Q: A histidine on a helix is the most distinctive residue of this site: in the starting model, side chains from both antibody chains pack against it. The target is an aspartic peptidase DDI1-type domain-containing protein from Ensete ventricosum, and the binder is an antibody Fv. These are the sequences.
Target: MVVTACITNSYVKCIMIDIGSSIDILYLDAFHELGMTNRDLIPMTSTLTGFTDDAITPEGVATLPVTFGDEPRIKTLMVHFMVVDLPSAYNVIIGRPTLNKLRAIVSTDHRSMKFPTSAGPGEIKNDPRELR
Starting design: VH: DVQLQESGPSLVKPSQTLSLTCSVTGDSIASRAWSWIRKFPGNRLEYMGYVDFIGNTYYNPSLKSRISITRDTSKNQYYLDLNSVTTEDTATYYCANGSLSYWGQGTLVTVSA VL: DIVLTQSPATLSVTPGNSVSLSCRASQSIEKYLHWYQQKSHESPRLLIKYASTLLSGIPSRFSGSGSGTDFTLSINSVETEDFGMYFCQQTDDKPLTFGGGTKLEIK

Modelled complex:
């Protein structure tokens, strides 16, 4: 499921919602487009917390605010992104850590995600992907 | 696609304020950081500063007391003001996005009596 | 500020030959080094990001290598449209800084 969300007050397209992912990922190309520098990364140790793709060599961790939904039904979370230098059609992968914090219910059949907000249930539907 | 275009005077007298406008199309200026860079005679590039998407600014310490970067989200424009210019401020001025991947065409500003 | 030193200042080459341009940083910038081309009367054009990642639409004869303090831009079989200025630029820390440039000119 592909969505658009606001990361550090920038609207970021091509976000993959992946309930199969044990981590939240920010691709280095998207990190660059956000205007971030190496100083914005917390260096990683060689140990990953419980999961990895053997092909991933992380640059570090960036902790960024992410706002889901549209006013008035929004939720903002601090997301710990593993920043990776890999080619991807996506800018971001939102995995189980963030989906659990959001208390999201993802329907692949309806291509939608629902989550509680202070103003009532929020919903994000699959956003048509722009062809690259 | 994102496009940027600088506008403003090509000649400024010493001690005056240099004022430039960057007009942005193809993206909202509220969604990104936007930068000013200048190129001196002799091909030296200097990063001047940015305004971010919530209106906060960063200025190169070499310019901090003289520089101001502002924006008008309703016009989709952002601005450079450089106070108290001297002939050493003669340069081509560029606007660009935060990652410096999209640049305007550049505008030459000459500071001369 | 992080100083980037480019060498040589001018590089003369016959089209069809290959060249390498050097950029050296005053401290480690890991891979946070980018390469720009600027032809006469044009704006800088980003060629390579993060030392070695070629941007879409840039010919495959361009490549980048290096990490830490020593970086190289290579052009295999230089073409006539490649002549101009080349700058390195870093995003390790603020202020963002550029190298002094290398002029690539016809021999």
């Amino acid at each position: 499921m592909v969505v658009t969300a606001c990361i550090t007050n920038s609207y970021v397209k091509c976000i993959m919602i992946d309930i199969g992912s044990s981590i939240d990922i920010l691709y280095l190309d998207a990190f660059h487009e956000l205007g971030m520098t190496n100083r914005d990364l917390i260096p990683m140790t060689s140990t990953l917390t419980g999961f990895t793709d053997d092909a991933i060599t992380p640059e570090g961790v960036a902790t960024l605010p992410v706002t889901f939904g549209d006013e008035p039904r929004i939720k903002t979370l601090m997301v710990h992104f593993m920043v990776v230098d890999l080619p991807s059609a996506y800018n971001v992968i939102i995995g189980r850590p963030t989906l659990n914090k959001l208390r999201a219910i993802v329907s692949t059949d309806h291509r939608s995600m629902k989550f509680p907000t202070s103003a009532g249930p929020g919903e994000i539907k699959n956003d048509p992907r722009e062809l690259r | 696609d994102v496009q940027l275009q600088e506008s403003g005077p090509s000649l400024v007298k010493p001690s005056q304020t240099l004022s430039l406008t960057c007009s942005v199309t193809g993206d909202s200026i509220a969604s990104r950081a936007w930068s000013w860079i200048r190129k001196f005679p002799g091909n030296r590039l200097e990063y001047m500063g940015y305004v971010d998407f919530i209106g906060n600014t960063y200025y190169n310490p070499s310019l901090k007391s003289r520089i101001s970067i502002t924006r008008d989200t309703s016009k989709n424009q952002y601005y450079l003001d450089l106070n108290s210019v001297t002939t050493e401020d003669t340069a081509t001025y560029y606007c660009a996005n935060g990652s410096l991947s999209y640049w305007g065409q550049g505008t030459l500003v000459t500071v001369s009596a | 500020d992080i100083v980037l030193t480019q060498s040589p200042a001018t590089l003369s080459v016959t089209p069809g030959n290959s060249v390498s341009l050097s950029c050296r940083a005053s401290q480690s910038i890991e891979k946070y080094l980018h390469w720009y081309q600027q032809k006469s009367h044009e704006s800088p054009r980003l060629l390579i990001k993060y030392a070695s990642t070629l941007l879409s639409g840039i010919p495959s004869r361009f490549s980048g290598s290096g990490s830490g303090t020593d970086f190289t831009l290579s052009i295999n079989s230089v073409e006539t449209e490649d002549f101009g200025m080349y700058f390195c630029q870093q995003t390790d820390d603020k202020p963002l800084t550029f190298g002094g440039g290398t002029k690539l000119e016809i021999k």
That histidine is His32. What should a reader know before the first swap?

A: Everything here, the structures as well as the effects on binding, is computed from structural models; none of it is measured. H: and L: mark the binder's heavy and light chains, and residues without a prefix belong to the target. Numbering runs sequentially along each chain.

Q: The first mutant combines H:p.Ser99Tyr in CDR-H3, L:p.Tyr50Ile in CDR-L2 and L:p.Thr91His in CDR-L3. How does it fare?

A: It is predicted to bind far worse, so the starting design remains the running best. There, H:Ser99 packs on His32 and Glu33, L:Tyr50 packs on Leu28 and His32, and L:Thr91 shares a backbone hydrogen bond with Asn38. The mutant's model never settles into a trustworthy pose, so its contacts can't say which swap does the harm.

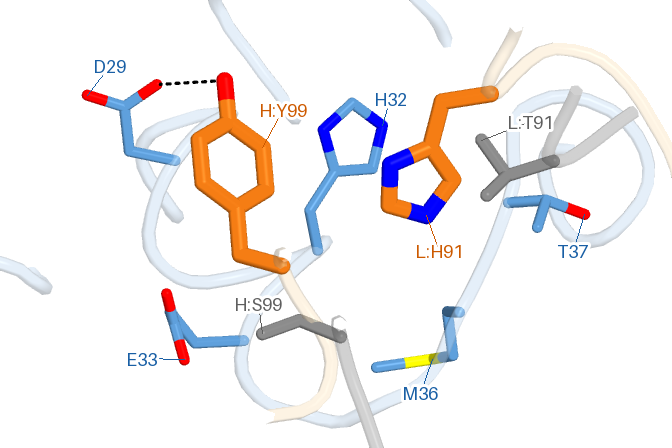
H:p.Ser99Tyr and L:p.Thr91His, with old side chains in gray, new ones in orange and target residues, including His32 and Glu33, in blue. Only one of the repeated predictions is pictured each time, with dashes for its possible hydrogen bonds; the discussion ignores those that don't recur across predictions.

Q: What about L:p.Tyr50Phe alone, in CDR-L2?

A: This one is predicted to be helpful, and it is carried forward. The ring still packs on Leu28 and His32, now without its hydroxyl; a less polar ring probably suits Leu28. Elsewhere, H:Phe53 gains packing on Ser10 and L:Asp92 on Asn38, while L:Lys49 stops packing on His32 and L:Asp93 loses its salt bridge with Arg39.

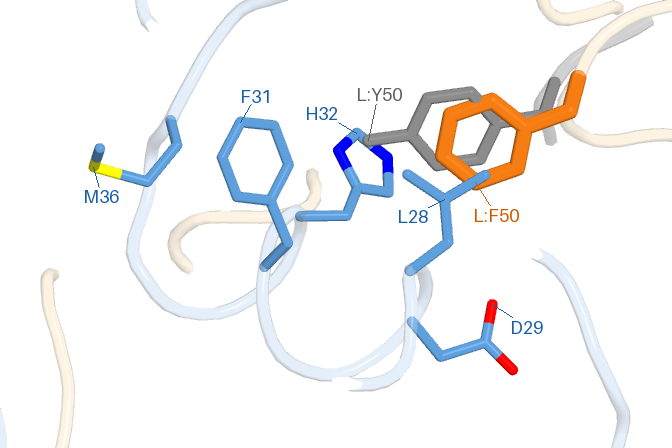
L:p.Tyr50Phe beside target Leu28 and His32.

Q: Next, H:p.Asn56Thr in CDR-H2 comes with H:p.Ser99Tyr in CDR-H3. Better or worse?

A: The modelled interaction gets weaker, and the running best stands. H:Ser99 packs on His32 and Glu33 and hydrogen-bonds to Glu33; H:Tyr99 keeps only the packing on His32. Position 56 has no steady target contact before or after. Tyrosine's bulk may cost the contact with Glu33, though the two swaps are not separated. L:Tyr32 does gain packing on Leu28.

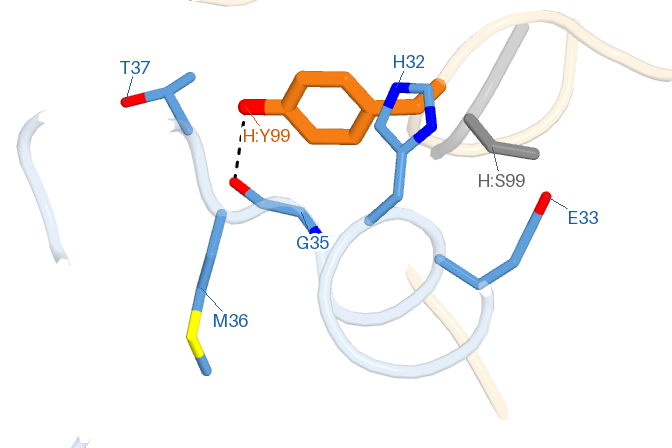
H:p.Ser99Tyr beside target His32 and Glu33.

Q: Two swaps in CDR-L1 follow, L:p.Ser28Asn and L:p.Tyr32Phe. What do they do together?

A: They are predicted to be tolerated, with no real change, so neither is adopted. L:Phe32 still packs on Asn38 but gives up the hydrogen bond L:Tyr32 made to Glu59. L:Ser28 only grazes Arg39, and L:Asn28 has no lasting contact. The ring at position 32 seems to matter more than its hydroxyl.

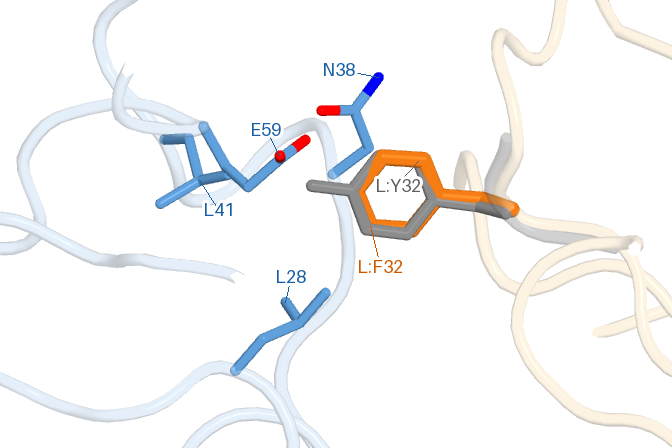
L:p.Tyr32Phe beside target Asn38 and Glu59.

Q: And L:p.Asp93Val, on its own in CDR-L3?

A: It is predicted to be severely damaging and is dropped. In the running best, L:Asp93 packs on Arg39. With valine the model finds no reliable pose, leaving no new contacts to read. Valine offers nothing polar or charged beside Arg39, which is a likely reason for the loss.

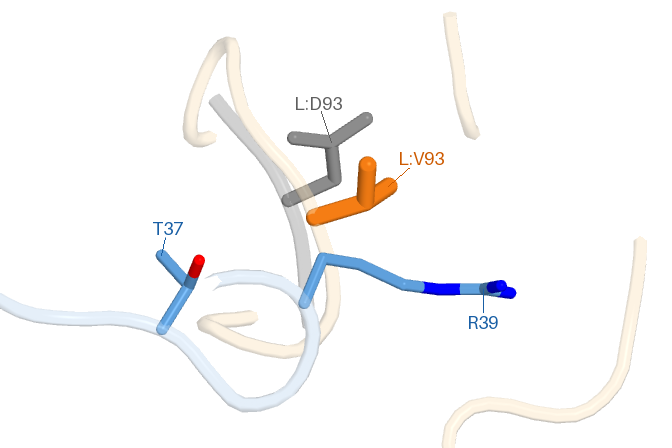
L:p.Asp93Val beside target Thr37 and Arg39.

Q: Then comes a triple: L:p.Ser28Phe and L:p.Tyr32Leu in CDR-L1, with L:p.Phe50Gly in CDR-L2. What is the verdict?

A: The mutant is predicted to bind far worse, and the running best is unchanged. It gives up two aromatic rings: L:Tyr32, which packs on Asn38 and hydrogen-bonds to Glu59, and L:Phe50, which packs on Leu28 and His32. That may be the cause, but the model's pose is unreliable and the swaps can't be told apart.

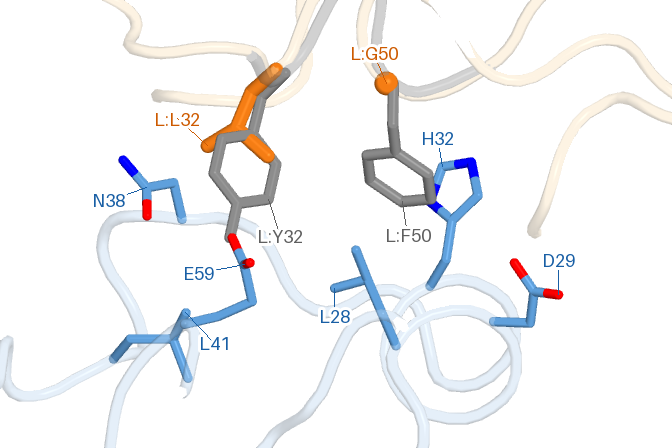
L:p.Tyr32Leu and L:p.Phe50Gly laid onto the earlier design's pose, near target Leu28, His32, Asn38 and Glu59.

Q: On the heavy chain, what does H:p.Ala30Met in CDR-H1 do?

A: It is predicted to be advantageous and joins the running best. H:Ala30 only brushes Tyr11, whereas H:Met30 shares a backbone-to-backbone hydrogen bond with it. L:Asp93 also regains its salt bridge with Arg39. Methionine's larger nonpolar side chain may favor this placement, but the listed contacts don't show it directly.

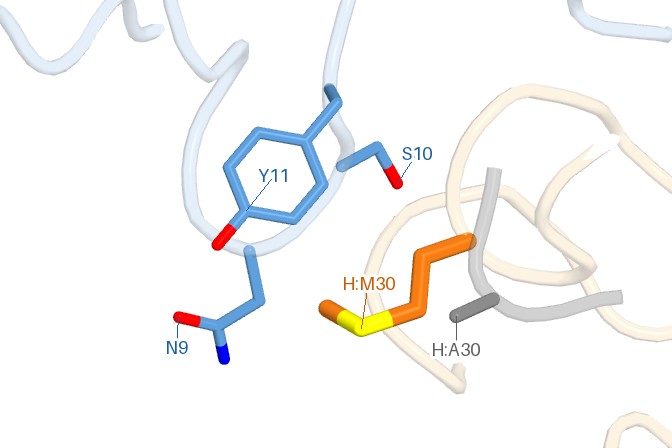
H:p.Ala30Met beside target Ser10 and Tyr11.

Q: Now three heavy-chain swaps: H:p.Arg32Tyr in CDR-H1, with H:p.Asp52His and H:p.Ile54Ser in CDR-H2. Do they help?

A: The modelled interaction gets stronger, and all three are kept. H:Arg32 packs on Glu33 and forms a salt bridge with it. H:Tyr32 gives up that bridge but packs on Val12, Glu33 and Leu34, hydrogen-bonds to Asn91, and makes backbone hydrogen bonds to Ser10 and Tyr11. H:His52, where aspartate had no steady contact, packs on Asn9 and Ser10 and bonds to the backbone of Leu34. H:Ser54 replaces a glancing touch on Asn9 with packing and hydrogen bonds. Small polar serine plausibly suits polar Asn9, but the gain belongs to the trio.

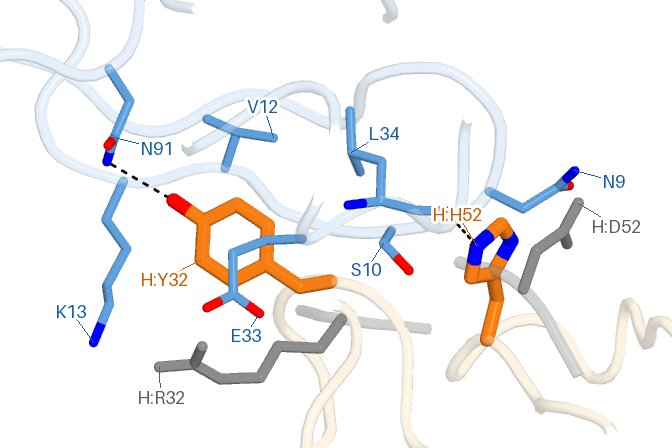
H:p.Arg32Tyr and H:p.Asp52His beside target Asn9, Ser10, Glu33, Leu34 and Asn91.

Q: Back in CDR-L1, how does L:p.Tyr32Val do by itself?

A: It is predicted to be very harmful, so tyrosine stays. L:Tyr32 packs on Leu28 and Asn38 and hydrogen-bonds to Glu59. The valine model yields no dependable pose. Because this swap stands alone, the loss can be assigned to it, and the missing aromatic ring is the likely reason.

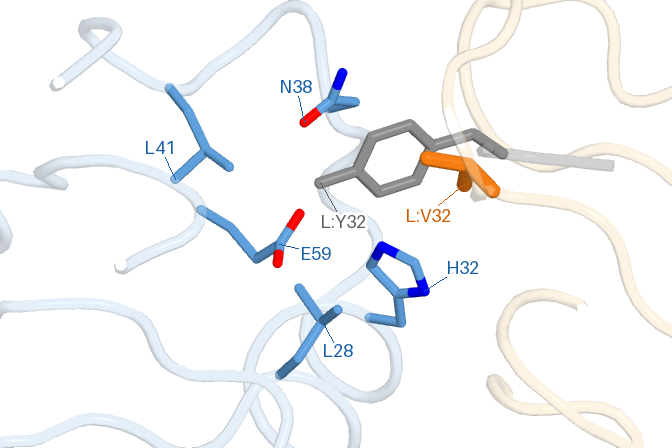
L:p.Tyr32Val beside target Leu28, Asn38 and Glu59.

Q: The next mutant pairs H:p.Ser31Phe in CDR-H1 with L:p.Tyr32Trp in CDR-L1. What happens?

A: It is predicted to bind better, and both swaps are carried forward. H:Ser31 barely meets the target, while H:Phe31 packs on Tyr11, Val12 and Lys13. L:Trp32 keeps Leu28 and Asn38, adds packing on Phe31, Thr37 and Leu41, and hydrogen-bonds to Asn38 instead of Glu59. L:Lys94 loses a salt bridge with Asp40. Larger aromatic surfaces probably help, though the two contributions remain unseparated.

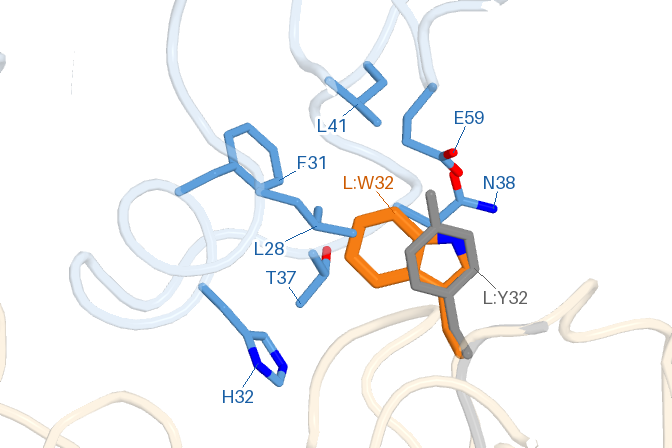
L:p.Tyr32Trp beside target Leu28, Phe31, Thr37, Asn38 and Leu41.

Q: What if CDR-L3 takes L:p.Asp93Arg alone?

A: Binding is predicted to be essentially unchanged, and the swap is not adopted. L:Asp93 packs on Arg39 and pairs with its charge; L:Arg93 still packs there but brings a like charge close. The contacts would suggest a penalty, and they don't explain why none appears.

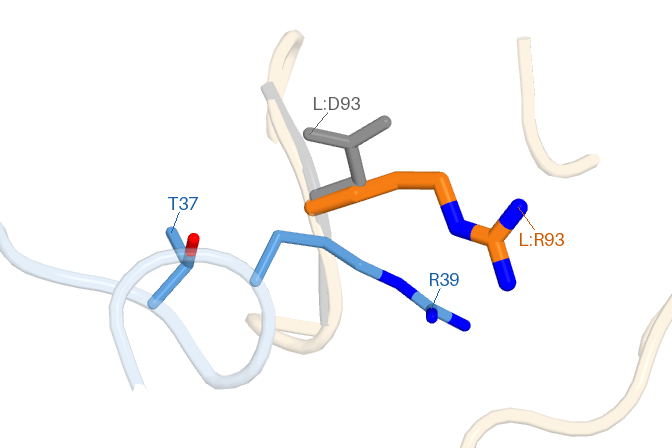
L:p.Asp93Arg beside target Thr37 and Arg39.

Q: That arginine returns with H:p.Tyr32Gln in CDR-H1 and H:p.Tyr50Ile in CDR-H2. What is the result?

A: The trio is predicted to be harmful, and the running best holds. H:Gln32 merely touches Ser10, losing tyrosine's packing and its hydrogen bonds, including the one to Asn91. H:Ile50 nearly loses Gly35, and H:Ala33 loses its contacts with Glu33 and Leu34. Since L:p.Asp93Arg is neutral alone, suspicion falls on the lost heavy-chain rings, but the two are not separated.

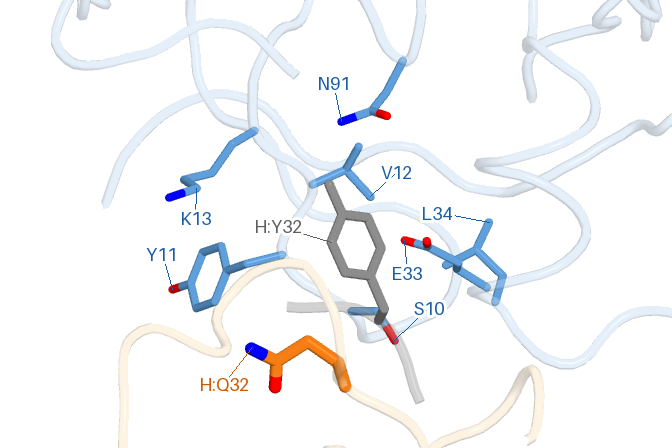
H:p.Tyr32Gln beside target Ser10, Val12, Glu33, Leu34 and Asn91.

Q: And H:p.Tyr32Val in CDR-H1 with H:p.Phe53Tyr in CDR-H2?

A: The modelled interaction gets weaker, so neither is kept. H:Val32 packs only on Glu33. H:Tyr53 keeps Tyr11 but loses its packing on Ser10 and its backbone hydrogen bond there. H:Asp27 also loses its salt bridge with Lys13, and H:Met30 its contacts with Tyr11. Valine's smaller surface may contribute, but the pair can't be split.

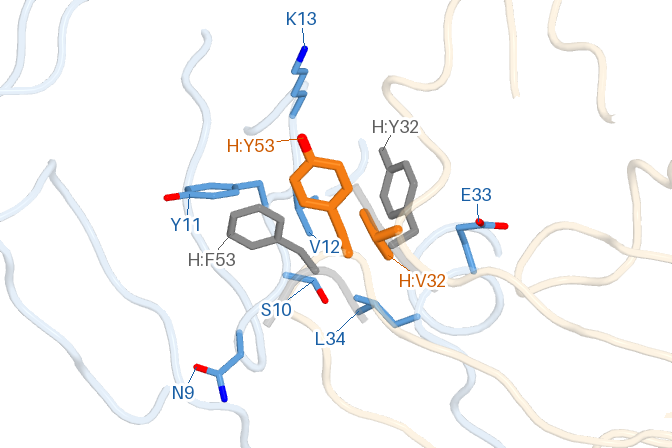
H:p.Tyr32Val and H:p.Phe53Tyr beside target Ser10, Tyr11, Val12 and Glu33.

Q: Does H:p.Phe31Tyr, alone in CDR-H1, change anything?

A: It is predicted to be harmless but brings no gain, so phenylalanine stays. H:Tyr31 still packs on Tyr11 and Lys13 and loses only Val12. Either aromatic ring appears to serve here.

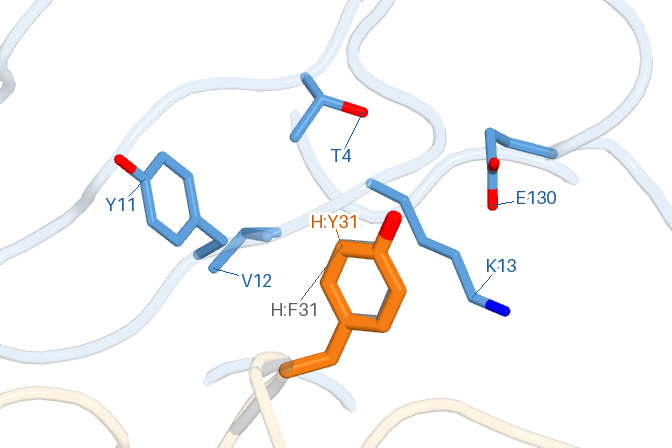
H:p.Phe31Tyr beside target Tyr11, Val12 and Lys13.

Q: How about the CDR-L1 pair L:p.Glu30Lys and L:p.Lys31Arg?

A: The pair is predicted to be tolerated, with binding about level, and is not adopted. L:Lys30 still hydrogen-bonds to Asn38. L:Arg31 keeps the salt bridges with Glu59 and Asp85 and adds packing on Asp85. Preserving the positive charge at position 31 probably explains the even result.

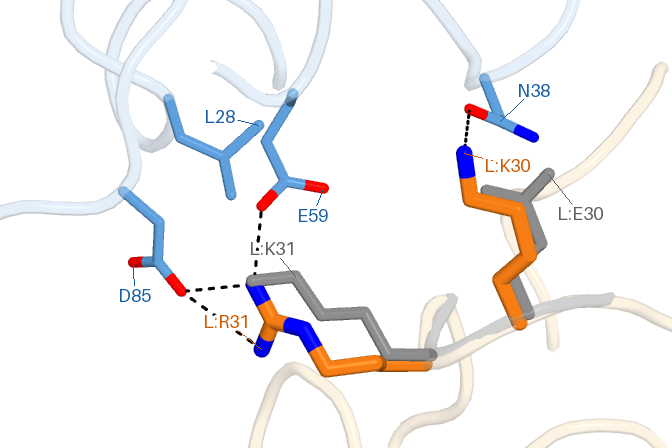
L:p.Glu30Lys and L:p.Lys31Arg beside target Asn38, Glu59 and Asp85.

Q: Last, H:p.Tyr32Arg in CDR-H1 is joined by L:p.Glu30Leu in CDR-L1 and L:p.Leu96Pro in CDR-L3. Where does that land?

A: It is predicted to bind about as well as the running best, which stays in place. H:Arg32 swaps tyrosine's broader contacts for a salt bridge with Glu33, keeping the backbone bond to Ser10. L:Leu30 barely reaches Asn38, and L:Pro96 loses a faint touch on Thr37. New bonds from H:Asn56 to Asn9 and L:Lys94 to Asp40 may offset the losses.

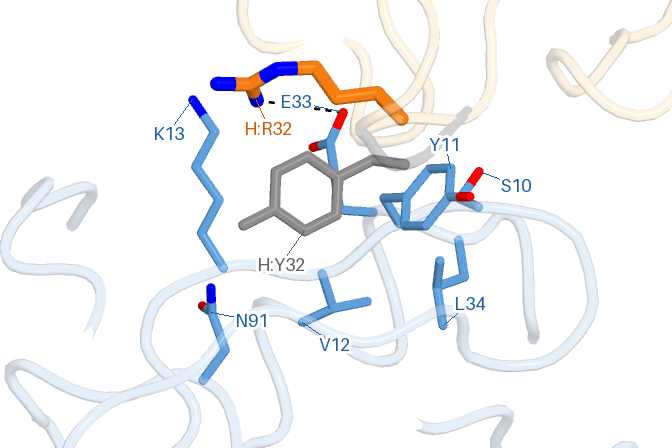
H:p.Tyr32Arg beside target Ser10, Glu33, Leu34 and Asn91.

Q: Which design finishes on top, and what does this target want from a binder?

A: The best is the mutant that brought in H:Phe31 and L:Trp32, built on the earlier gains at L:50, H:30, H:32, H:52 and H:54. It is predicted to bind far better than the start.
Final design: VH: DVQLQESGPSLVKPSQTLSLTCSVTGDSIMFYAWSWIRKFPGNRLEYMGYVHFSGNTYYNPSLKSRISITRDTSKNQYYLDLNSVTTEDTATYYCANGSLSYWGQGTLVTVSA VL: DIVLTQSPATLSVTPGNSVSLSCRASQSIEKWLHWYQQKSHESPRLLIKFASTLLSGIPSRFSGSGSGTDFTLSINSVETEDFGMYFCQQTDDKPLTFGGGTKLEIK

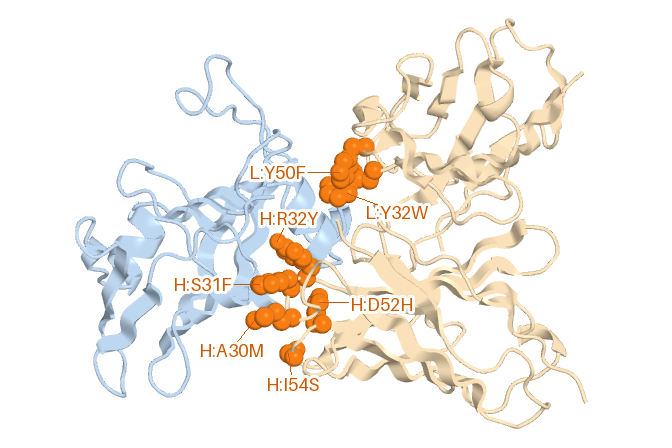
The whole final complex, target in pale blue and binder in pale orange, with side chains that differ from the start as orange spheres.

The predictions favor aromatic rings in the light chain at 32 and 50, against Leu28, His32 and Asn38. At L:32, valine alone is badly damaging, phenylalanine is tolerated in a pair, and tryptophan sits in the best design. At L:50, phenylalanine beats tyrosine; isoleucine and glycine appear only in failing combinations. L:31 should stay positive, facing Glu59 and Asp85. L:93 accepts aspartate or arginine but not valine, so a polar, charged side chain looks safer there than a small greasy one.

On the heavy chain, methionine at 30 helps by itself, and an aromatic at 31 suits the Tyr11 to Lys13 stretch. H:32 is less settled: tyrosine makes the widest contacts, arginine holds level in a combination, and glutamine and valine appear only in weaker ones. Histidine at 52 and serine at 54 suit Asn9 and its neighbors, with credit shared. Serine at 99 is best left small, since both mutants with tyrosine there do worse, though never with that swap alone.